Interviewer: This site on 5-hydroxyisourate hydrolase mixes aromatic and aliphatic side chains with charged groups and exposed backbone. How does a minibinder cover the greasy parts while satisfying the polar ones?

The target sequence is MFGGAGEPGPPPAPAAAARADAPPLRSPITTHVLDTCLGRPAPGVGVTLARLAPGSAAAWELVAAGATNRDGRIPDLLPPADWVQPGHYRITFDVAEYQARCAAEQPAFFGPAASGGPARRFYPSVSVEFEIQPQQAREHFHVPLTWNPFGYSTYRGS

The 72-residue binder starts as GENDKEYLNVVLIKDGDDIIPEKNVHVFNEKGELISFQQHVELSEVESVEEVEVVDEDEDIIMLRFKVTLKQ

Predicted structure:
Amino acid sequence: MFGGAGEPGPPPAPAAAARADAPPLRSPITTHVLDTCLGRPAPGVGVTLARLAPGSAAAWELVAAGATNRDGRIPDLLPPADWVQPGHYRITFDVAEYQARCAAEQPAFFGPAASGGPARRFYPSVSVEFEIQPQQAREHFHVPLTWNPFGYSTYRGS
Amino acid sequence: GENDKEYLNVVLIKDGDDIIPEKNVHVFNEKGELISFQQHVELSEVESVEEVEVVDEDEDIIMLRFKVTLKQ
């Protein structure tokens, strides 16, 4: 007689047990904007997230939009989830609007070149493209920006 | 003069136990004007450090603000 009846143990809780090392769910795509001119997180930076339409080289579909908080972050850019739609993404930072607002608030730091005229700004916006492969759909994608009026950097963070 | 204060807002990248400066360092005076652009600032270029502040930090980076006097 095969005994197989001896394994009545409850299955692990589905997602929770399988993800015991995972923190609480958050937006699967996050960002962080740092202002290296003023030396602070950059609050109020407008951010748009787009995904290239399938089969297209140029048709971008808006996925999300928001603005950075006082910590330079947008914790709710996408709804909290442990899955993200694979695809070709573009995140865009409205650094020109931010610079203009900073110049109005702190004119000494940005001077006349930052007075909001488009011809006086170097970066009208900053865009970073990245891809999420189907095998990565349960990974987290942190795409931050370090920025000042003269340069920027980005990297894939945690 | 030497009474002018300068700021280094430096992003350091965490790589395990190592900390690596971001490649491009911009130096600003108290008015926010760019004074210098360098790959990094060497200790030999700094005459004195008055303040160091952690202005932001996460799992990947630390941003420090140094209030310094540079040589020359």

Designer: It presents several strands and their loops, with both kinds of side chain. Every structure and binding change here is computed by a model, not measured. Each candidate is compared with the parent sequence, meaning the best design so far.

Interviewer: Take N9R+L34G. Binder N9 hydrogen-bonds to the backbone of target T36 and C37, while binder L34 rests on target F150.

Designer: It is inferior by the score, with no reliable pose. Arginine may be too long for those bonds, and glycine offers no side chain to pack, but the effects can't be separated.

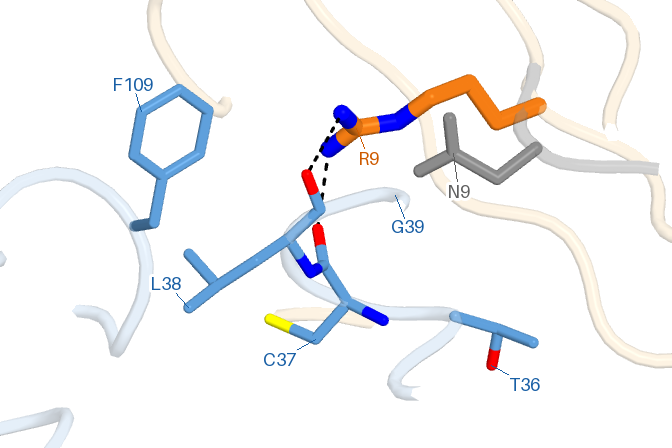
N9R near target T36, C37 and G39, with the old side chain gray, the new orange and target residues blue. Each close-up shows one of several predicted models, with close polar atoms joined by dashes; only those that persist from model to model count as bonds in the text.

Interviewer: What about E59D? That loop glutamate only grazes target S158.

Designer: The prediction is essentially level. Aspartate keeps the charge and the same faint contact.

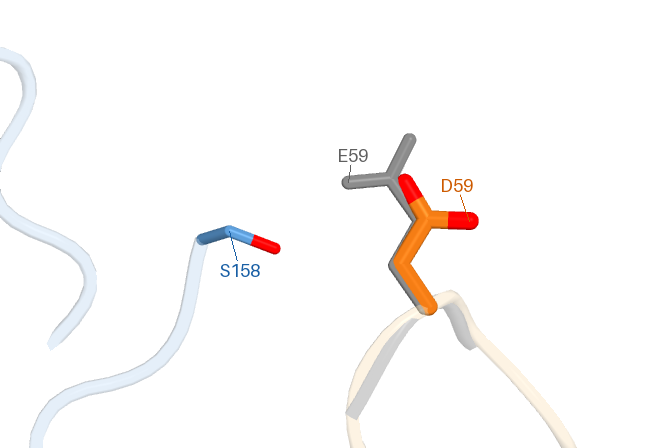
E59D beside target S158.

Interviewer: M63E changes a fifth-strand methionine lying against target L34, G39 and R40.

Designer: This candidate comes out behind in the prediction, and its placement is uncertain. Despite the nearby arginine, burying a charge against leucine is probably costly.

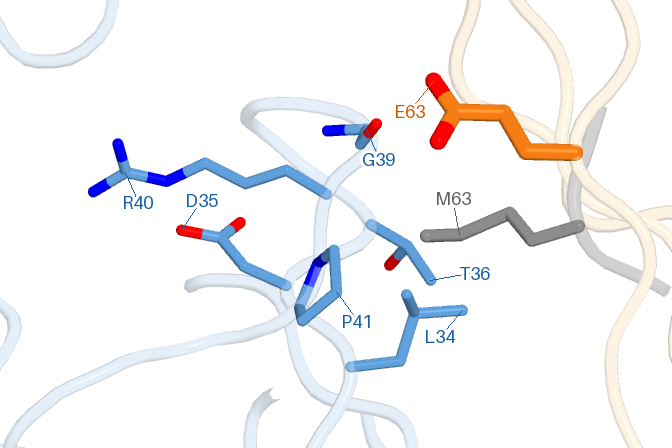
M63E with target L34, G39 and R40.

Interviewer: And E57Q, in the fourth strand, where glutamate has no lasting target contact?

Designer: The score hardly moves. Glutamine just brushes target R73, so the charge here seems to matter little.

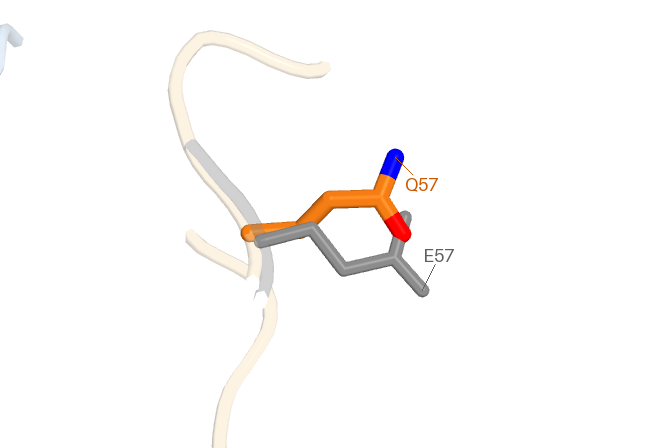
E57Q, with no target residue close enough to draw.

Interviewer: Consider Q39E+E59D+M63F. Binder Q39 has no steady contact, E59 grazes target S158, and M63 covers target L34, G39 and R40.

Designer: It comes out ahead in the prediction and becomes the parent sequence. F63 keeps methionine's contacts and adds target D35 and T36, while binder V55 gains target R40. Binder E39 finds no steady partner and D59 changes little. The broad ring is a plausible cause, though it isn't isolated.

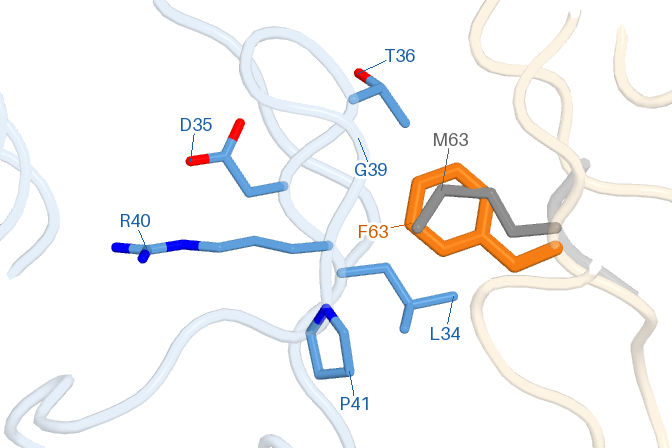
M63F against target L34, D35, T36, G39 and R40.

Interviewer: D58L+F63E replaces that ring, along with an aspartate that hydrogen-bonds to target H32 and forms a salt bridge with target R73.

Designer: By the model, it is far less likely to bind, and no dependable pose emerges. Leucine can make neither polar interaction, and glutamate again puts charge where a nonpolar group sat.

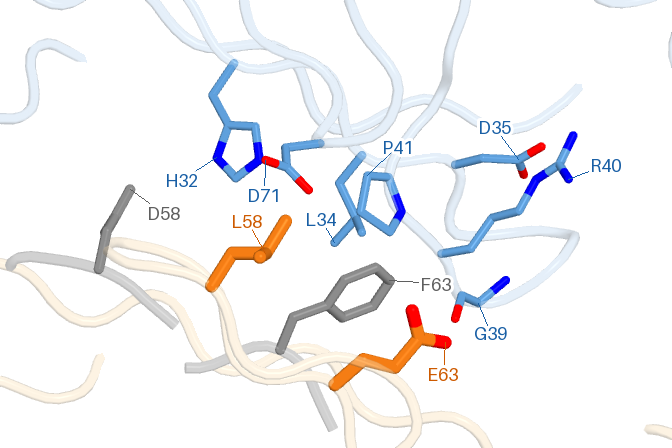
F63E+D58L near target H32, L34 and R40.

Interviewer: How about V55L+D58M+R65V? Binder V55 touches target G39 and R40, D58 holds target H32 and R73, and R65 bonds to target L38's backbone.

Designer: That is far inferior by the score, without a trustworthy pose. Losing the aspartate's charge pairing is one suspect among three simultaneous changes.

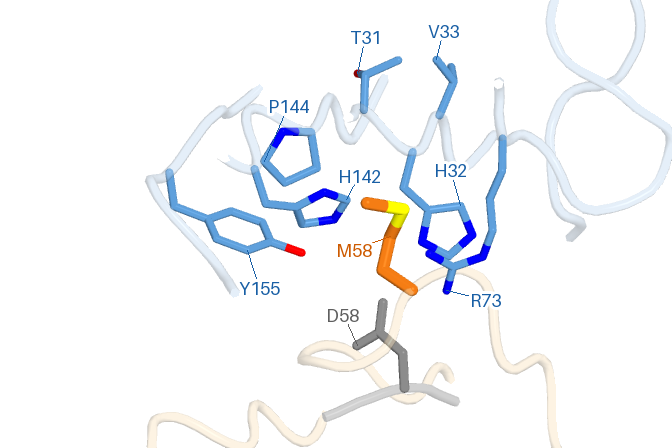
D58M, laid onto the earlier design's pose, near target H32 and R73.

Interviewer: V55I+F63Y alters two binder residues that both lean on target G39 and R40.

Designer: The pair falls behind in the prediction, with no settled placement. The extra methyl or hydroxyl may crowd this shared patch.

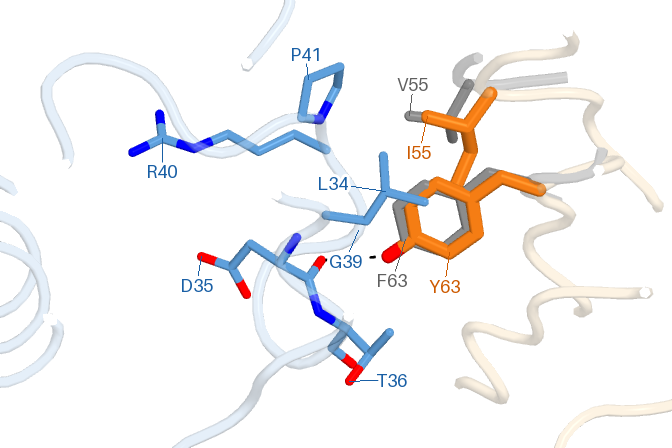
F63Y+V55I around target L34, G39 and R40.

Interviewer: Next is H26Q+F28Q+D60N. Binder H26 hydrogen-bonds to target N148, both H26 and F28 pack against target F150, and D60 bonds to target S158.

Designer: The model makes it much less likely to bind and can't place it reliably. Amides replace two rings and a charge, and any of those losses could matter.

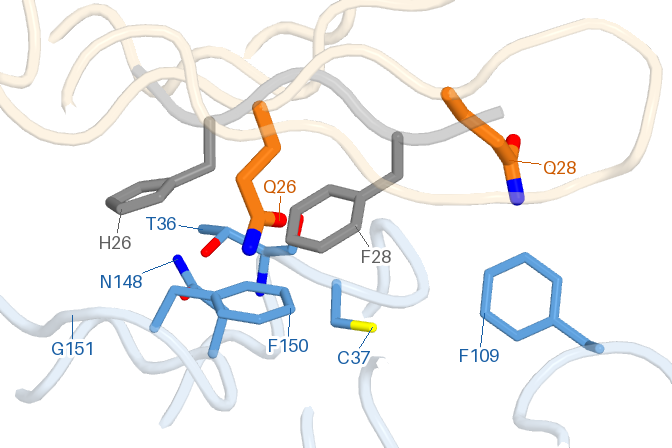
H26Q+F28Q near target C37, N148 and F150.

Interviewer: In N24F+R65Q, second-strand N24 has no steady contact, and R65 bonds to target L38's backbone.

Designer: This one is far superior by the score and is carried forward. F24 packs against target T36, Q65 skims target G39, and the pose shifts. Binder H26 now bonds to target C37's backbone and binder G32 to target Q106, while binder N9 loses its backbone bonds. New nonpolar packing may help, but neither substitution can take the credit alone.

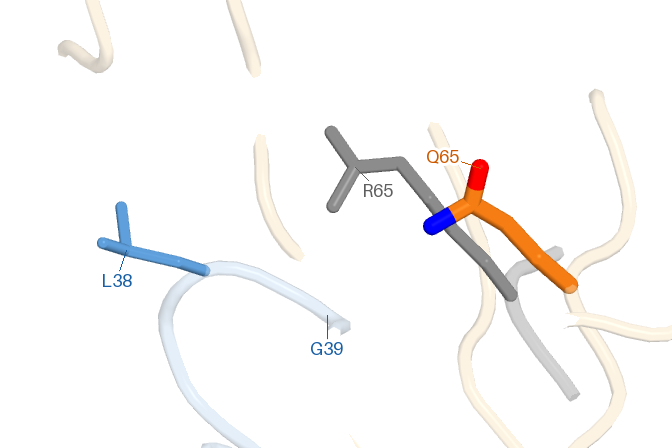
R65Q beside target L38 and G39.

Interviewer: What of P21I+V49G+I61L? Only I61 has steady contacts, with target L34 and Y155.

Designer: It lands far behind in the prediction, in a different pose. L61 keeps target L34 but trades Y155 for R40. The other two positions still make no steady contact, though they could affect the fold, since glycine tends to weaken strands.

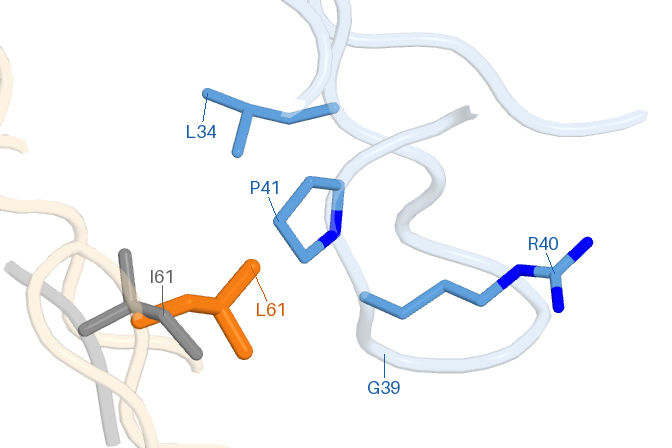
I61L, with the old binder laid onto the new pose, near target L34 and R40.

Interviewer: H26A removes the histidine that now bonds to target C37's backbone and packs against target L38.

Designer: It is more likely to bind, by the model, and becomes the parent sequence. Alanine hardly reaches target C37, but binder N9 regains its bonds to the backbone of target T36 and C37, and binder L34 gains target F110. The histidine may have obstructed a better arrangement.

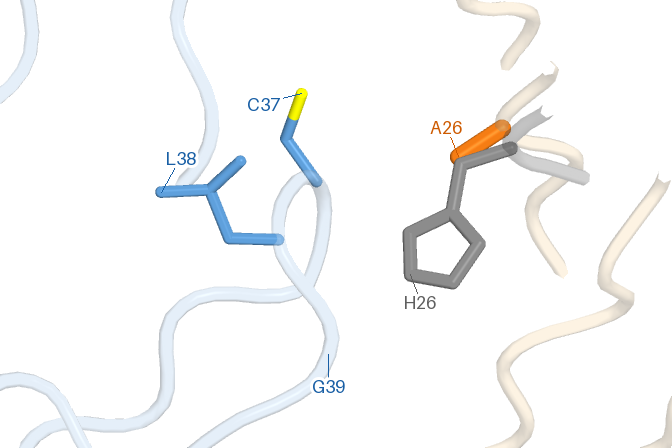
H26A near target C37, L38 and G39.

Interviewer: Take I13F+F37Y. Binder I13 meets target Y155, and binder F37 sits among target T36, C37, F109, N148 and F150.

Designer: The score rates it far inferior. F13 still meets Y155, and Y37 trades contact with T36 for a hydrogen bond to N148. Elsewhere, binder E57 gains a backbone bond with target R73, but binder D58 loses its salt bridge. The added bulk may unsettle the interface.

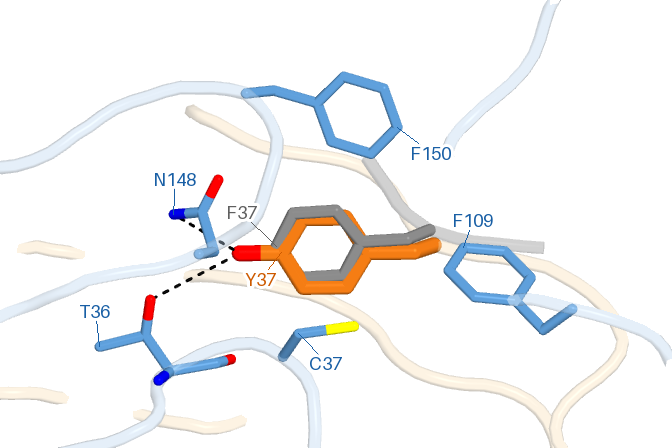
F37Y among target C37, F109, N148 and F150.

Interviewer: I35E changes a third-strand residue that only brushes target F109.

Designer: It comes out behind in the prediction. Glutamate makes no steady contact, and binder G32 and L34 release target Q106 while L34 bonds to target F109's backbone. Isoleucine may support the neighboring loop's shape.

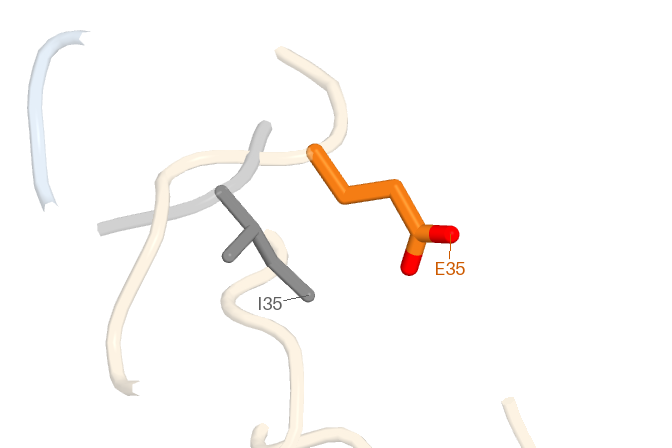
I35E, with no target residue near enough to show.

Interviewer: E22D shortens the second-strand acid that hydrogen-bonds to target T146 and S153.

Designer: By the model, binding becomes far less likely. Both bonds survive, yet binder E39 loses target F150 and binder V55 loses target R40. Perhaps the shorter reach pulls the binder out of position, although the contacts don't fully explain so large a drop.

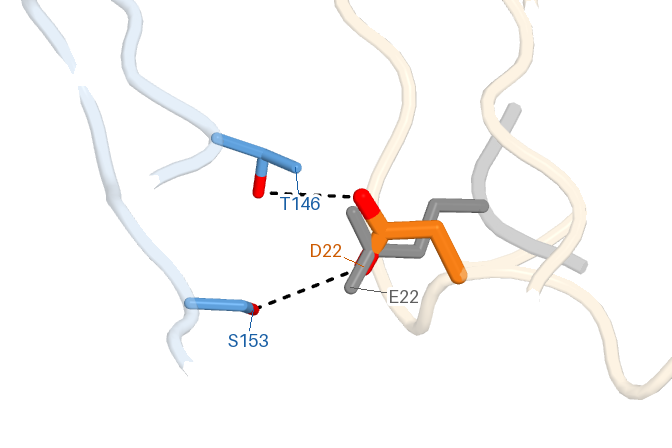
E22D with target T146 and S153.

Interviewer: And E22Q+F37V+E39K? Binder E22 holds those bonds, F37 lies against target T36, C37, F109, N148 and F150, and E39 touches F150 too.

Designer: The prediction puts it far behind. Q22 has no steady contact, V37 keeps only F109 and F150, and K39 still touches F150. Lost hydrogen bonds and thinner packing probably both contribute.

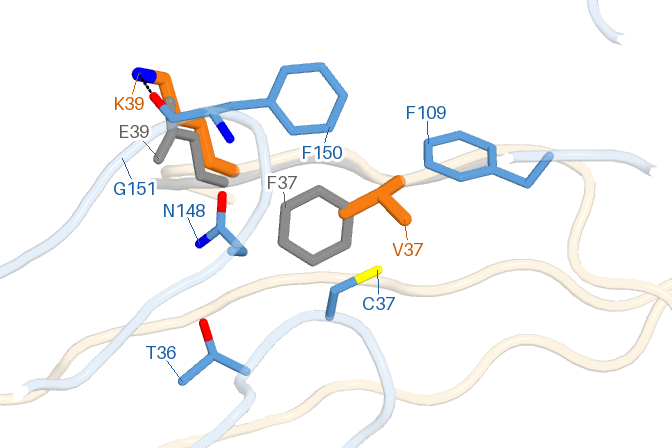
F37V+E39K near target F109, N148 and F150.

Interviewer: I13V+F63S changes the binder's contacts with target Y155 and with the patch around target L34 and R40.

Designer: It is far inferior by the score, and the pose is unresolved. Both side chains shrink, presumably leaving nonpolar surface uncovered.

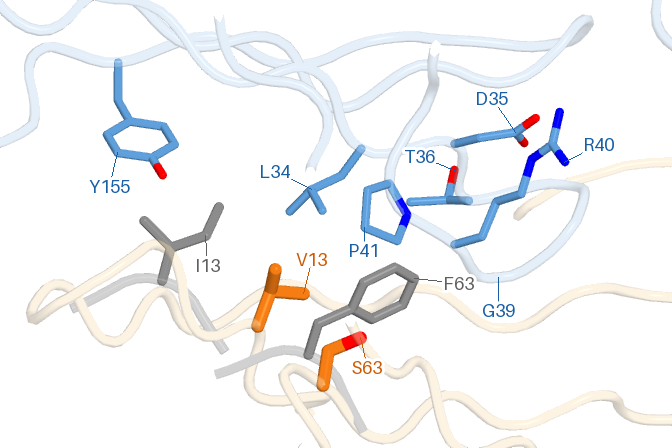
F63S+I13V near target L34, R40 and Y155.

Interviewer: What about L34H in the binder's loop? The leucine packs against target Q106, F109 and F110, and its backbone bonds to Q106.

Designer: It is much less likely to bind, by the model. Histidine only skims target A108 and F109, the loop's bonds to Q106 vanish, and binder F37 loses target F109. A polar ring seems poorly suited to these phenylalanines.

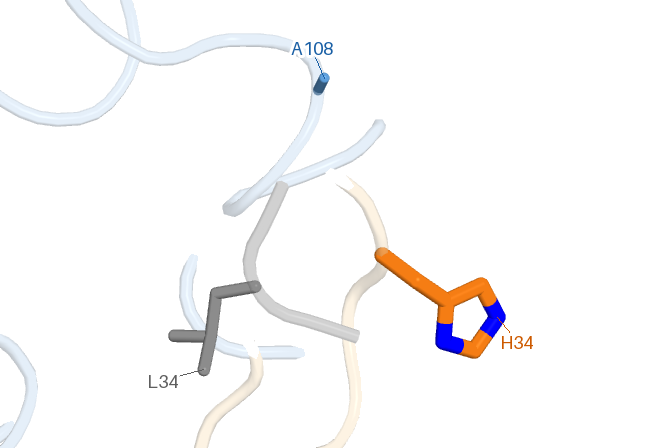
L34H, with the old binder laid onto the new pose, near target A108.

Interviewer: F37H swaps the binder ring that contacts target T36, C37, F109, N148 and F150.

Designer: It is inferior by the score. Histidine keeps all but T36, and binder D56 gains a salt bridge with target R73. A smaller, more polar ring probably fills this spot less well.

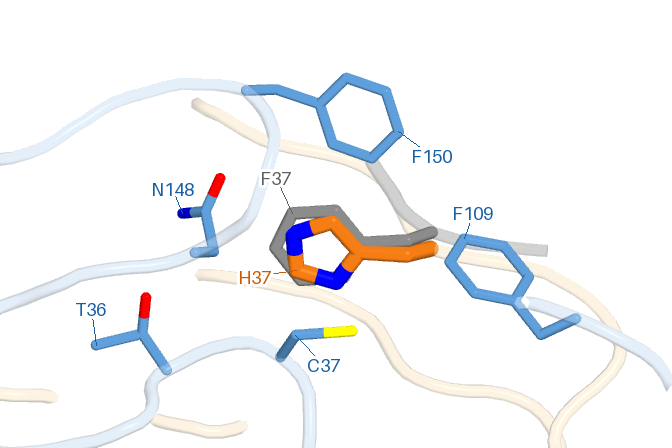
F37H among target C37, F109, N148 and F150.

Interviewer: Which design is best overall?

Designer: The one carrying N24F+H26A+Q39E+E59D+M63F+R65Q. It comes out far ahead of the start in the prediction, with a confidently modelled interface.

Its sequence is GENDKEYLNVVLIKDGDDIIPEKFVAVFNEKGELISFQEHVELSEVESVEEVEVVDEDDDIIFLQFKVTLKQ

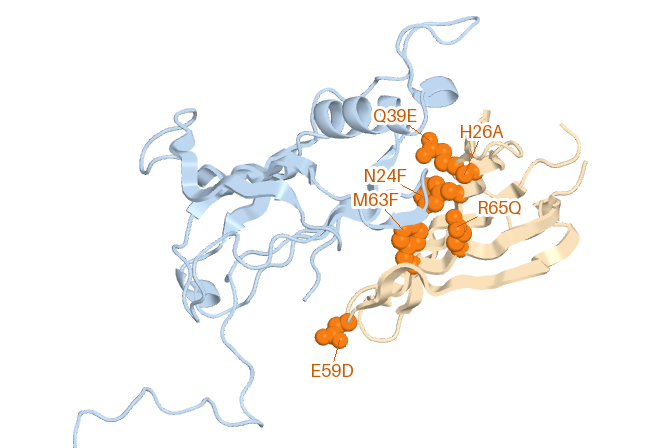
The final complex, with the target pale blue, the binder pale orange and side chains differing from the start as orange spheres.

Interviewer: So what does this target want from a binder?

Designer: The predictions favor nonpolar packing framed by well-placed polar groups. Binder L34 and F37 cover the target's phenylalanines, F63 covers the patch around target L34 and R40, and I13 and I61 meet target Y155. F24 adds packing on target T36, and a small residue at binder position 26 appears to let N9 reach the target's backbone.

Among the binder's polar residues, they favor full-length glutamate at 22 for target T146 and S153. The best design also keeps D56 and D58 by target H32 and R73, and D60 by target S158, though none was changed alone.

They disfavor histidine at binder positions 34 and 37, glutamate at 35 and 63, and shortening E22. The acids at 57 and 59 appear to tolerate conservative changes.